# Designing a nanobody against an ArsR-type helix-turn-helix protein

This site on a bacterial HTH arsR-type domain-containing protein poses a mixed chemical problem. It combines a strongly acidic helix with a loop where charged and nonpolar side chains lie side by side, and a binder must compensate for any water it strips from those charges.

The target sequence: MKEFLRVMKALSDPTRVKILKILERRSMCVCELQTALGSAQSTTSKHLKILEDAGLAASHKDGLWVNYTLADGRQSAYAASILGNLRHWLNDEGEIGDLLEDIERIDRYEILNKN

The starting nanobody: QVQLVESGGALVQPGGSLRLSCAASGFIFSIITVRWYRQAPGKEREWVAAISAGSGSITYEDSVKGRFTISRDDARNTVYLQMNSLKPEDTAVYYCAAREVPERIPLGQRPSPYHWGQGTQVTVSS

Predicted structure:
């Protein structure tokens, strides 16, 4: 019961659903996700931890970057089932479409210069 | 400054056809997705159709599939909505909407806000 509810609770947030749909397309660091979502780094990191703890997302270090991906489903059968189905859901949602367009243009090596 | 201008709304009989235009200026038109929305009196604005850059993705709300066709002309910076087999429930003000999307998005850039046209009235009545 506890593991099932952890997965369902992790899905019960529009920002976390958006993160998962983004991660279906490519790996992302926190800064890239925060840029796509327009959210604070601390808020984005909190969502990612919730997703990791539920077995829906995973991270790995690549040099100075921490990259996030969808989890491989080994931690939880509930998470594996959800990730498999989510690929087919919400693809026509306008906000999802906007995010998926934006992530193709985000450049982790370019920082916004206000000057 | 970016701008969207709808045109082509009219009064038509049920079963009739109309073609709406959405003229865009100030955008990098070749890379934006343009969406049509509509709002009937007393109702919330609802999504109708969308066309991505290069016409790579075209989507429709279920109630208009098979009757409406969205298209784009990148040379004229214009998106069209061809509406066939019009019904009284299609009566609404029709809006186009788009976001500015630069070719590259640096880290820390805020998501672009939607820009809306002024709308064009479509009335389907006998």
């Amino acid at each position: 019961m506890k593991e099932f509810l952890r997965v369902m609770k992790a899905l019960s947030d529009p920002t976390r659903v958006k993160i998962l749909k983004i991660l279906e397309r490519r790996s992302m660091c926190v800064c890239e996700l925060q840029t796509a979502l327009g959210s604070a780094q601390s808020t984005t990191s909190k969502h990612l931890k919730i997703l990791e703890d539920a077995g829906l997302a995973a991270s790995h270090k690549d040099g100075l970057w921490v990259n996030y991906t969808l989890a491989d489903g080994r931690q939880s059968a509930y998470a594996a089932s959800i990730l498999g189905n989510l690929r087919h859901w919400l693809n026509d949602e306008g906000e999802i479409g906007d995010l998926l367009e934006d992530i193709e243009r985000i450049d982790r090596y370019e920082i916004l210069n206000k000057n | 400054q970016v701008q969207l201008v709808e045109s082509g709304g009219a009064l038509v009989q049920p079963g009739g056809s109309l073609r709406l235009s959405c003229a865009a200026s100030g955008f990098i038109f070749s890379i934006i997705t343009v969406r049509w929305y509509r709002q009937a009196p007393g109702k919330e604005r609802e999504w109708v159709a969308a066309i991505s850059a290069g016409s790579g993705s075209i989507t429709y709300e279920d109630s208009v599939k098979g009757r409406f066709t969205i298209s784009r002309d990148d040379a004229r910076n214009t998106v069209y909505l061809q509406m066939n087999s019009l019904k009284p429930e299609d009566t609404a003000v029709y809006y186009c909407a788009a976001r500015e999307v630069p070719e590259r998005i640096p880290l820390g850039q805020r998501p672009s806000p939607y820009h809306w046209g002024q709308g064009t009235q479509v009335t389907v009545s006998s």

Numbering runs sequentially along each chain and follows no antibody scheme. All the structures and binding effects are computed, not measured, and may be mistaken. Each variant is made from, and compared with, the best design so far, which we call the parent.

1. We begin in the binder's CDR3 with Leu107Asn. The leucine rests against target Cys31, Glu32 and Arg108, and its backbone hydrogen-bonds to target Glu110 and Leu112. Judged against the parent, the variant's predicted hold is far looser. No reliable binding pose emerges, perhaps because a polar amide cannot replace the leucine's packing.

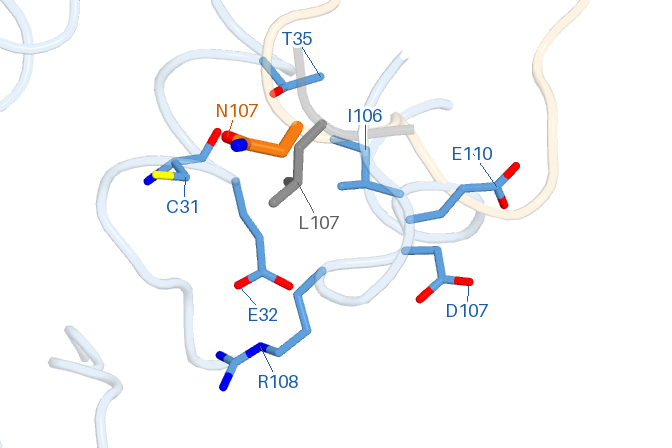
Leu107Asn overlaid on the parent's pose near target Cys31 and Arg108, with the old side chain gray, the new one orange and target residues blue. Here and below, any dashes link polar atoms that lie close in one sampled model; the description keeps to bonds found in a majority of the models.

2. Next we pair Ile31Gln with Leu107Ile. Ile31, in CDR1, only grazes target Arg105, while Leu107 has the contacts we just saw. With both in place, predicted binding is stronger, and this becomes the parent. Gln31 has no steady partner; Ile107 keeps the leucine's contacts and adds target Asp107 and Ile111. That packing may help, but we cannot credit either edit alone.

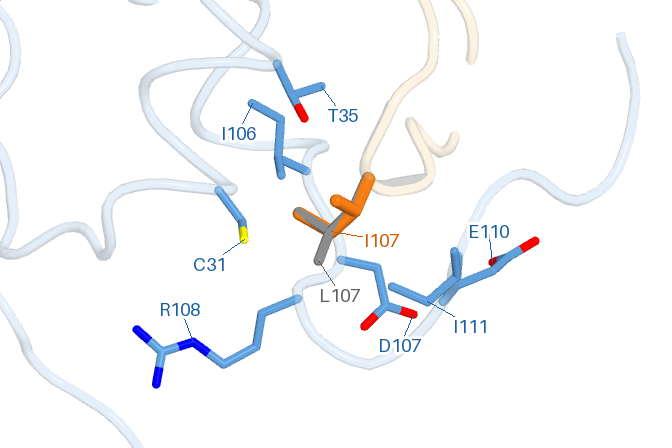
Leu107Ile with target Cys31, Asp107 and Ile111.

3. Ile105Pro replaces a CDR3 residue that lies against target Asp102, Arg105 and Ile106 and pairs its backbone with target Arg105 and Asp107. Following this edit, the modelled complex shows severely impaired binding. It has no dependable pose, plausibly because proline lacks the amide hydrogen used in backbone pairing.

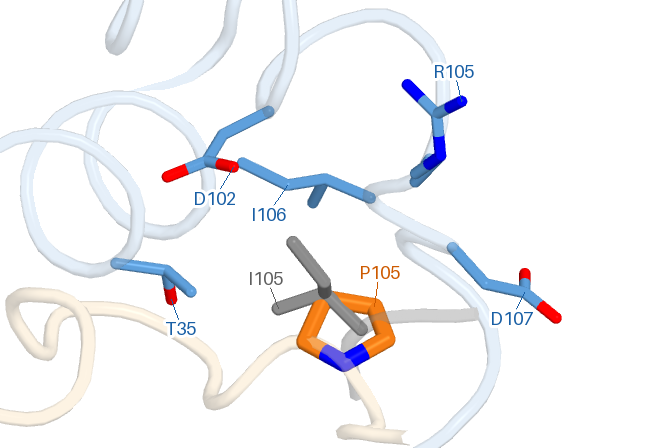
Ile105Pro overlaid on the parent's pose near target Arg105 and Asp107.

4. Glu103Pro changes a CDR3 residue that just brushes target Arg105. The short version: better predicted binding, so we keep it. Proline makes the same faint contact, so the contacts don't explain the gain. It may stiffen the loop, or help by removing a negative charge near an acidic surface.

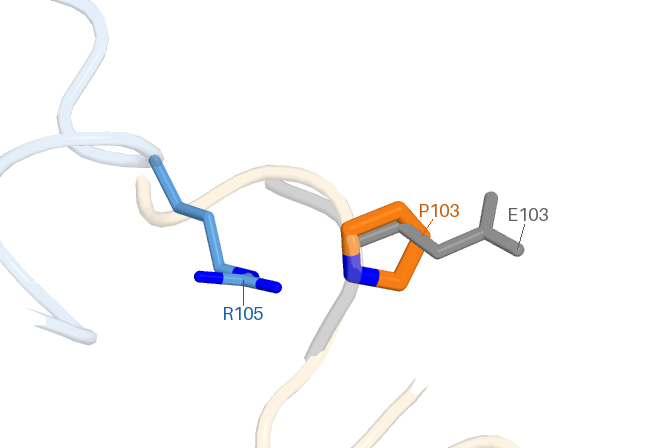
Glu103Pro beside target Arg105.

5. Now take Ile105Leu with Ile107Leu, changing both isoleucines that pair with the target loop's backbone. This variant shows a large loss in computed affinity. Leu105 adds target Thr35 but loses the backbone bond to target Asp107, and Leu107 gives up target Asp107 and Ile111. Altered branching may disturb the fit, though the edits are confounded here.

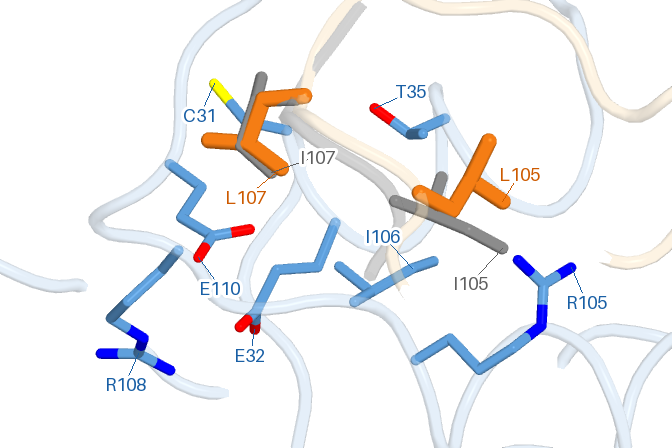
Ile105Leu and Ile107Leu with target Cys31, Thr35 and Arg105.

6. Ile105Phe comes with Tyr114Phe. Ile105 sits against target Asp102, Arg105 and Ile106, while Tyr114, also in CDR3, touches and hydrogen-bonds to target Asp98. The prediction is a far poorer binder than the parent. No trustworthy pose appears; crowding at 105, the missing hydroxyl at 114, or both could be responsible.

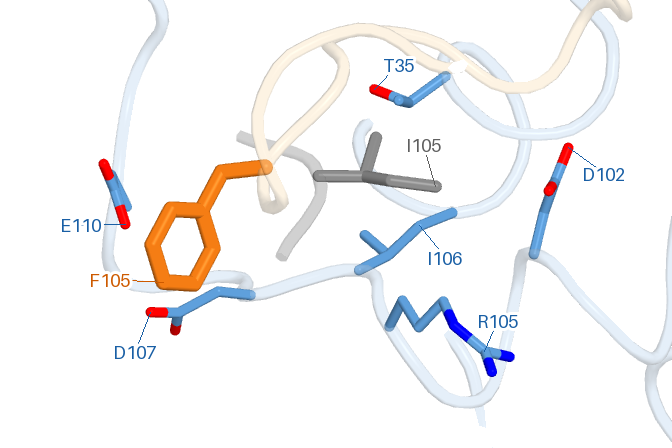
Ile105Phe overlaid on the parent's pose near target Asp102 and Ile106.

7. Gly108Ile adds a side chain where the CDR3 backbone hydrogen-bonds to target Thr35. Against the parent, the modelled grip is much looser. The binder cannot be placed with confidence, which suggests that this close approach leaves little room, or needs a backbone shape that glycine adopts easily.

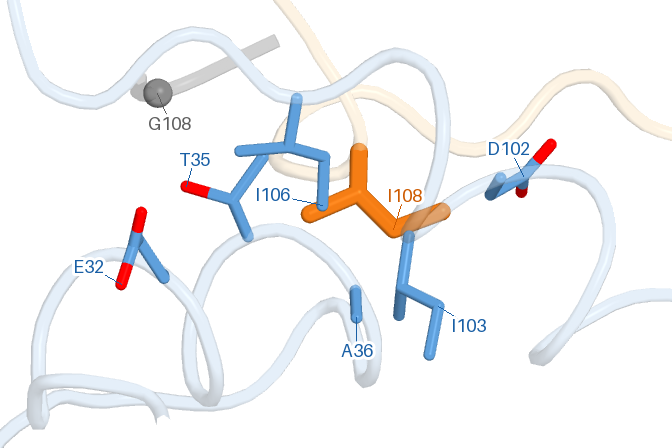
Gly108Ile overlaid on the parent's pose near target Thr35 and Ala36.

8. Here is Ile107Leu alone. The isoleucine touches target Cys31, Glu32, Asp107, Arg108 and Ile111. With leucine in place, predicted binding is about the same, and the parent stays. Leucine drops target Asp107 and Ile111 and the backbone bond to target Leu112, apparently at little cost. That points to Ile105Leu as the main problem in variant 5, and weakens the packing explanation for variant 2.

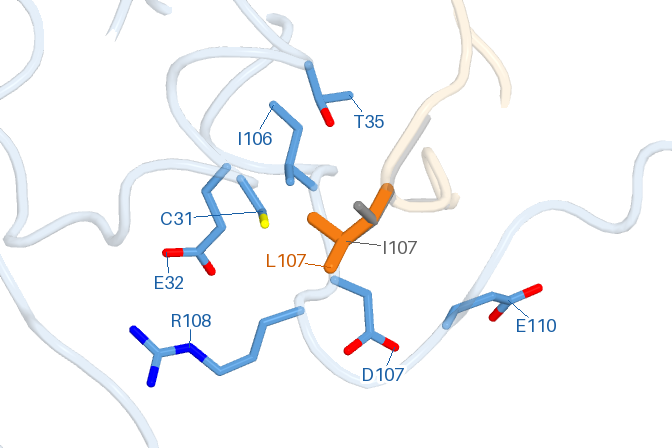
Ile107Leu with target Cys31, Glu32 and Arg108.

9. Val101Trp enlarges a CDR3 residue nestled against target Glu101 and Arg105. Following the edit, computed binding is badly impaired. There is no convincing pose, and the likely reading is that an indole ring is too bulky this close to the helix.

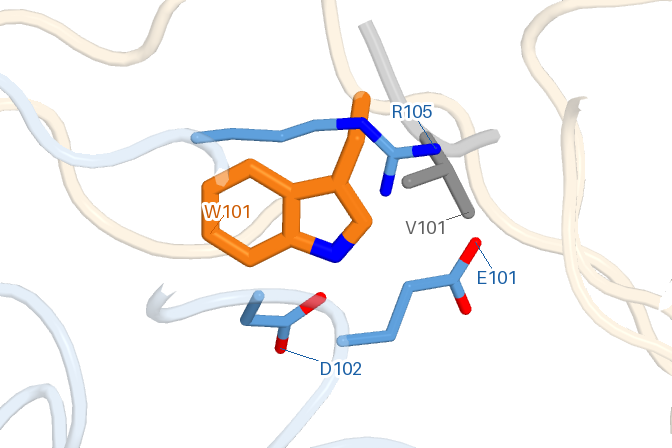
Val101Trp with target Glu101, Asp102 and Arg105.

10. Ile107Arg puts a charge where isoleucine meets target Cys31, Arg108, Ile111 and their acidic neighbours. In short, we expect much worse binding. No reliable pose is found. Taken with the asparagine and leucine variants, this suggests that the position needs a medium-sized nonpolar side chain despite the acids nearby.

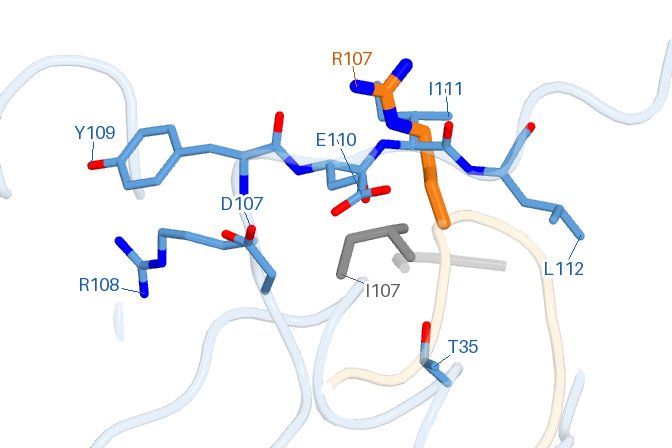
Ile107Arg overlaid on the parent's pose near target Arg108, Glu110 and Ile111.

11. Pro111Asn replaces a CDR3 proline that leans on target Gly38. The variant shows a loss in predicted affinity. Asparagine only skims target Thr35 through Gly38, so the ring probably supplies a snug contact, a useful loop shape, or both.

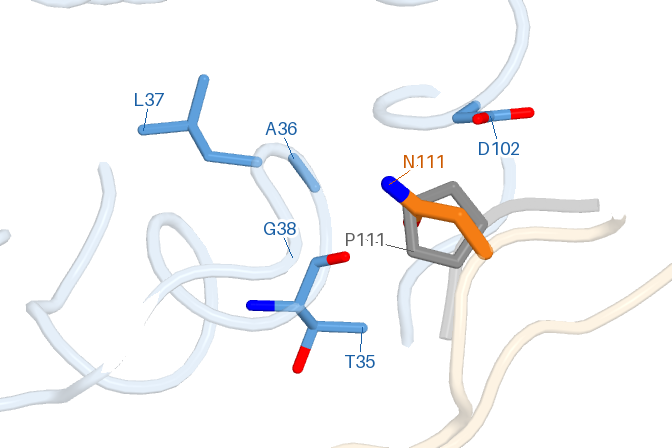
Pro111Asn with target Thr35, Ala36, Leu37 and Gly38.

12. Pro106Asn alters the CDR3 residue lying against target Glu110 and Leu112. This is predicted to be a much poorer binder than the parent. Its placement is uncertain, so we can only infer that a polar amide is ill suited to covering the target's leucine.

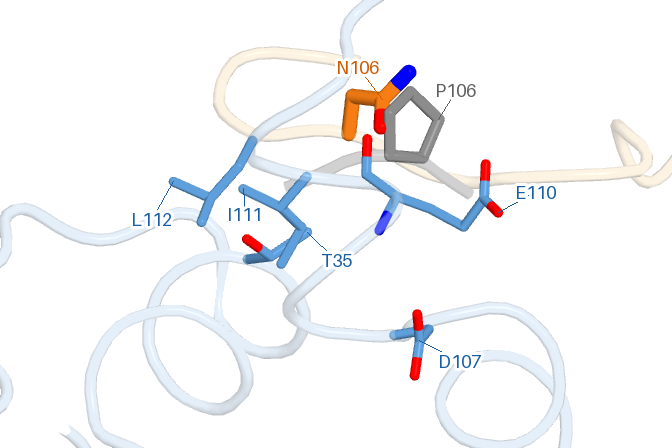
Pro106Asn with target Glu110 and Leu112.

13. Arg99Lys exchanges one positive residue for another in CDR3. The arginine touches target Asp98 and forms salt bridges with target Glu101 and Asp102. Compared with the parent's, the computed hold is far looser. Lysine retains only the bridge to target Asp102, although binder Pro102 gains a backbone hydrogen bond to target Arg105. Charge alone seems insufficient: arginine's broad guanidinium group can span neighbouring carboxylates more readily than lysine's amine.

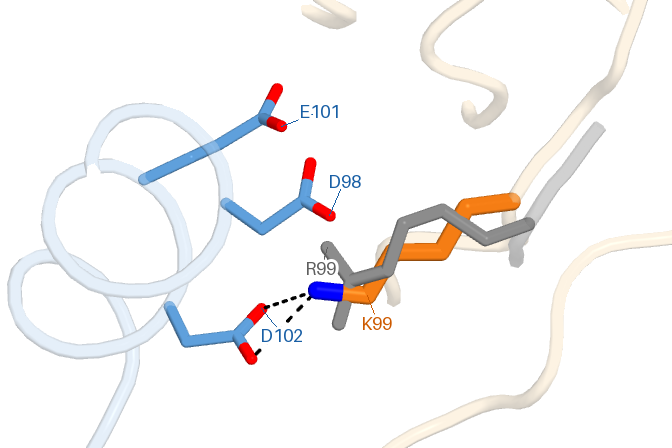
Arg99Lys with target Asp98, Glu101 and Asp102.

14. Gly54Tyr takes us to CDR2, where the glycine has no steady target contact. With tyrosine in place, modelled binding is stronger, and we carry it forward. The tyrosine settles against target Arg105, which binder Val101 no longer touches. An aromatic ring suits arginine's flat, charged end, and that may explain the gain.

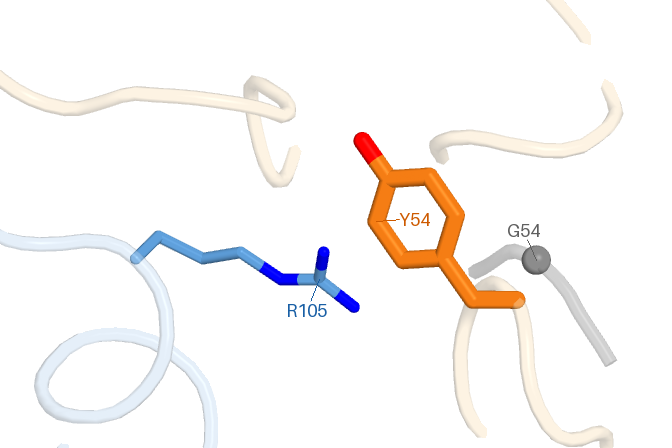
Gly54Tyr beside target Arg105.

15. We apply Pro111Asn to this new parent, whose proline still meets target Gly38. Following the edit, the predicted complex shows greatly impaired binding. Asparagine now has no lasting contact, and binder Arg104 loses its packing against target Asp107, hinting that the proline supports the wider loop.

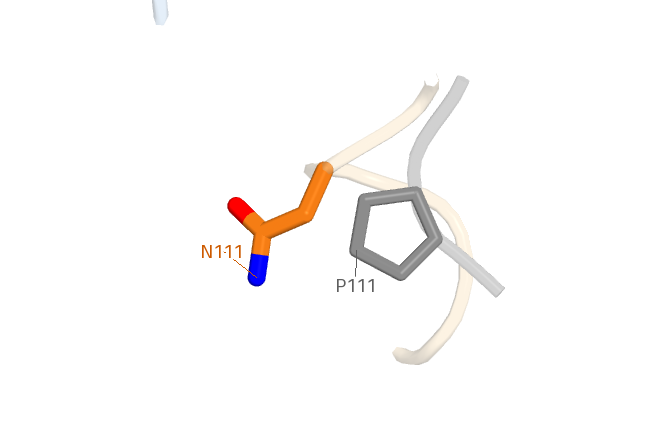
Pro111Asn with the parent overlaid on the variant's pose and no target residue near enough to draw.

16. Arg99Ser shortens the arginine that, in this parent, bridges to target Asp98, Glu101 and Asp102. The short version: far worse expected binding. No credible pose remains, presumably because serine has neither the charge nor the reach to engage those acids.

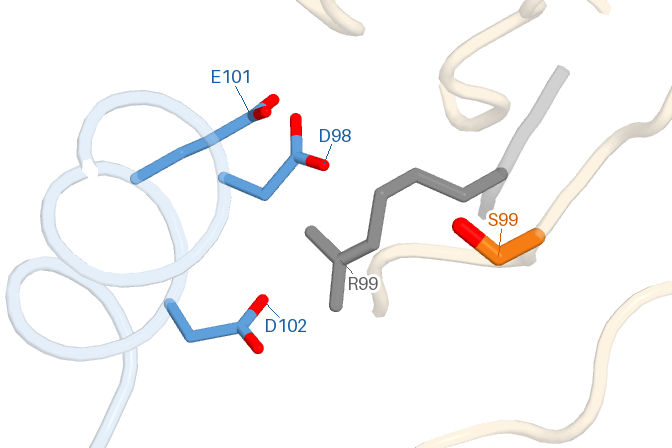
Arg99Ser with target Asp98, Glu101 and Asp102.

17. Gln31Ile comes with Pro106Leu. Gln31 has no steady partner, and Pro106 contacts target Glu110 and Leu112. The binder is predicted to be on par with the parent, which we retain. Ile31 makes no lasting contact, while Leu106 keeps the proline's partners. Unless the edits offset each other, position 106 seems to need nonpolar packing more than the ring itself.

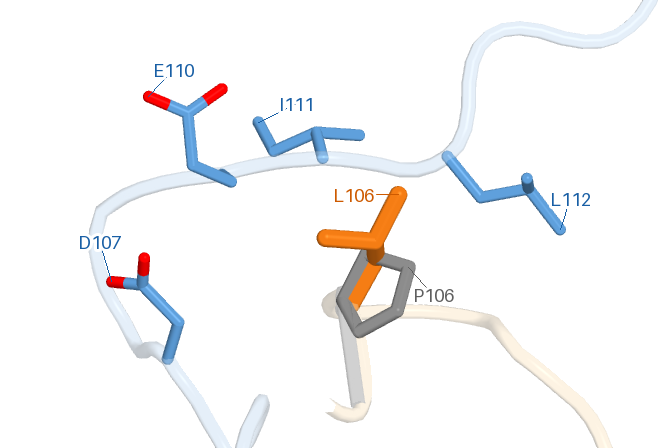
Pro106Leu with target Glu110 and Leu112.

The best design overall is variant 14, carrying Ile31Gln, Gly54Tyr, Glu103Pro and Leu107Ile. It is predicted to bind far better than the starting nanobody, and its interface is modelled with confidence.

Its sequence: QVQLVESGGALVQPGGSLRLSCAASGFIFSQITVRWYRQAPGKEREWVAAISAYSGSITYEDSVKGRFTISRDDARNTVYLQMNSLKPEDTAVYYCAAREVPPRIPIGQRPSPYHWGQGTQVTVSS

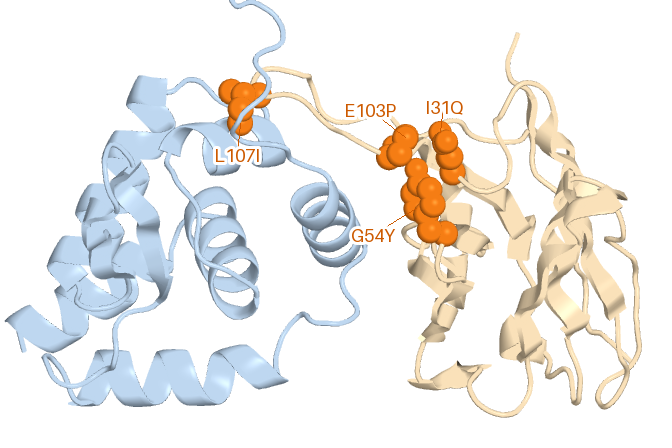
The final complex, with the target pale blue, the binder pale orange and the side chains of Gln31, Tyr54, Pro103 and Ile107 as orange spheres.

So what does this target want? The predictions favor a CDR3 whose residues 105 to 108 run closely along the target, combining backbone hydrogen bonds with nonpolar packing. In the binder, that means isoleucine at 105, proline or probably leucine at 106, isoleucine or leucine at 107, and glycine at 108, supported by prolines at 103 and 111.

Against the acidic helix, they favor arginine at binder position 99, a compact valine at 101, and tyrosine at 54 to meet target Arg105. Binder Thr33, Arg35, Arg104 and Tyr114 also make polar contacts with the target's acids, though none is tested alone.

The predictions argue against polar replacements at binder positions 106, 107 and 111, added bulk at 101 and 108, reshaping Ile105, and trading Arg99 even for lysine. The room for improvement appears to lie at the edges of the interface, at positions that start with little contact to lose.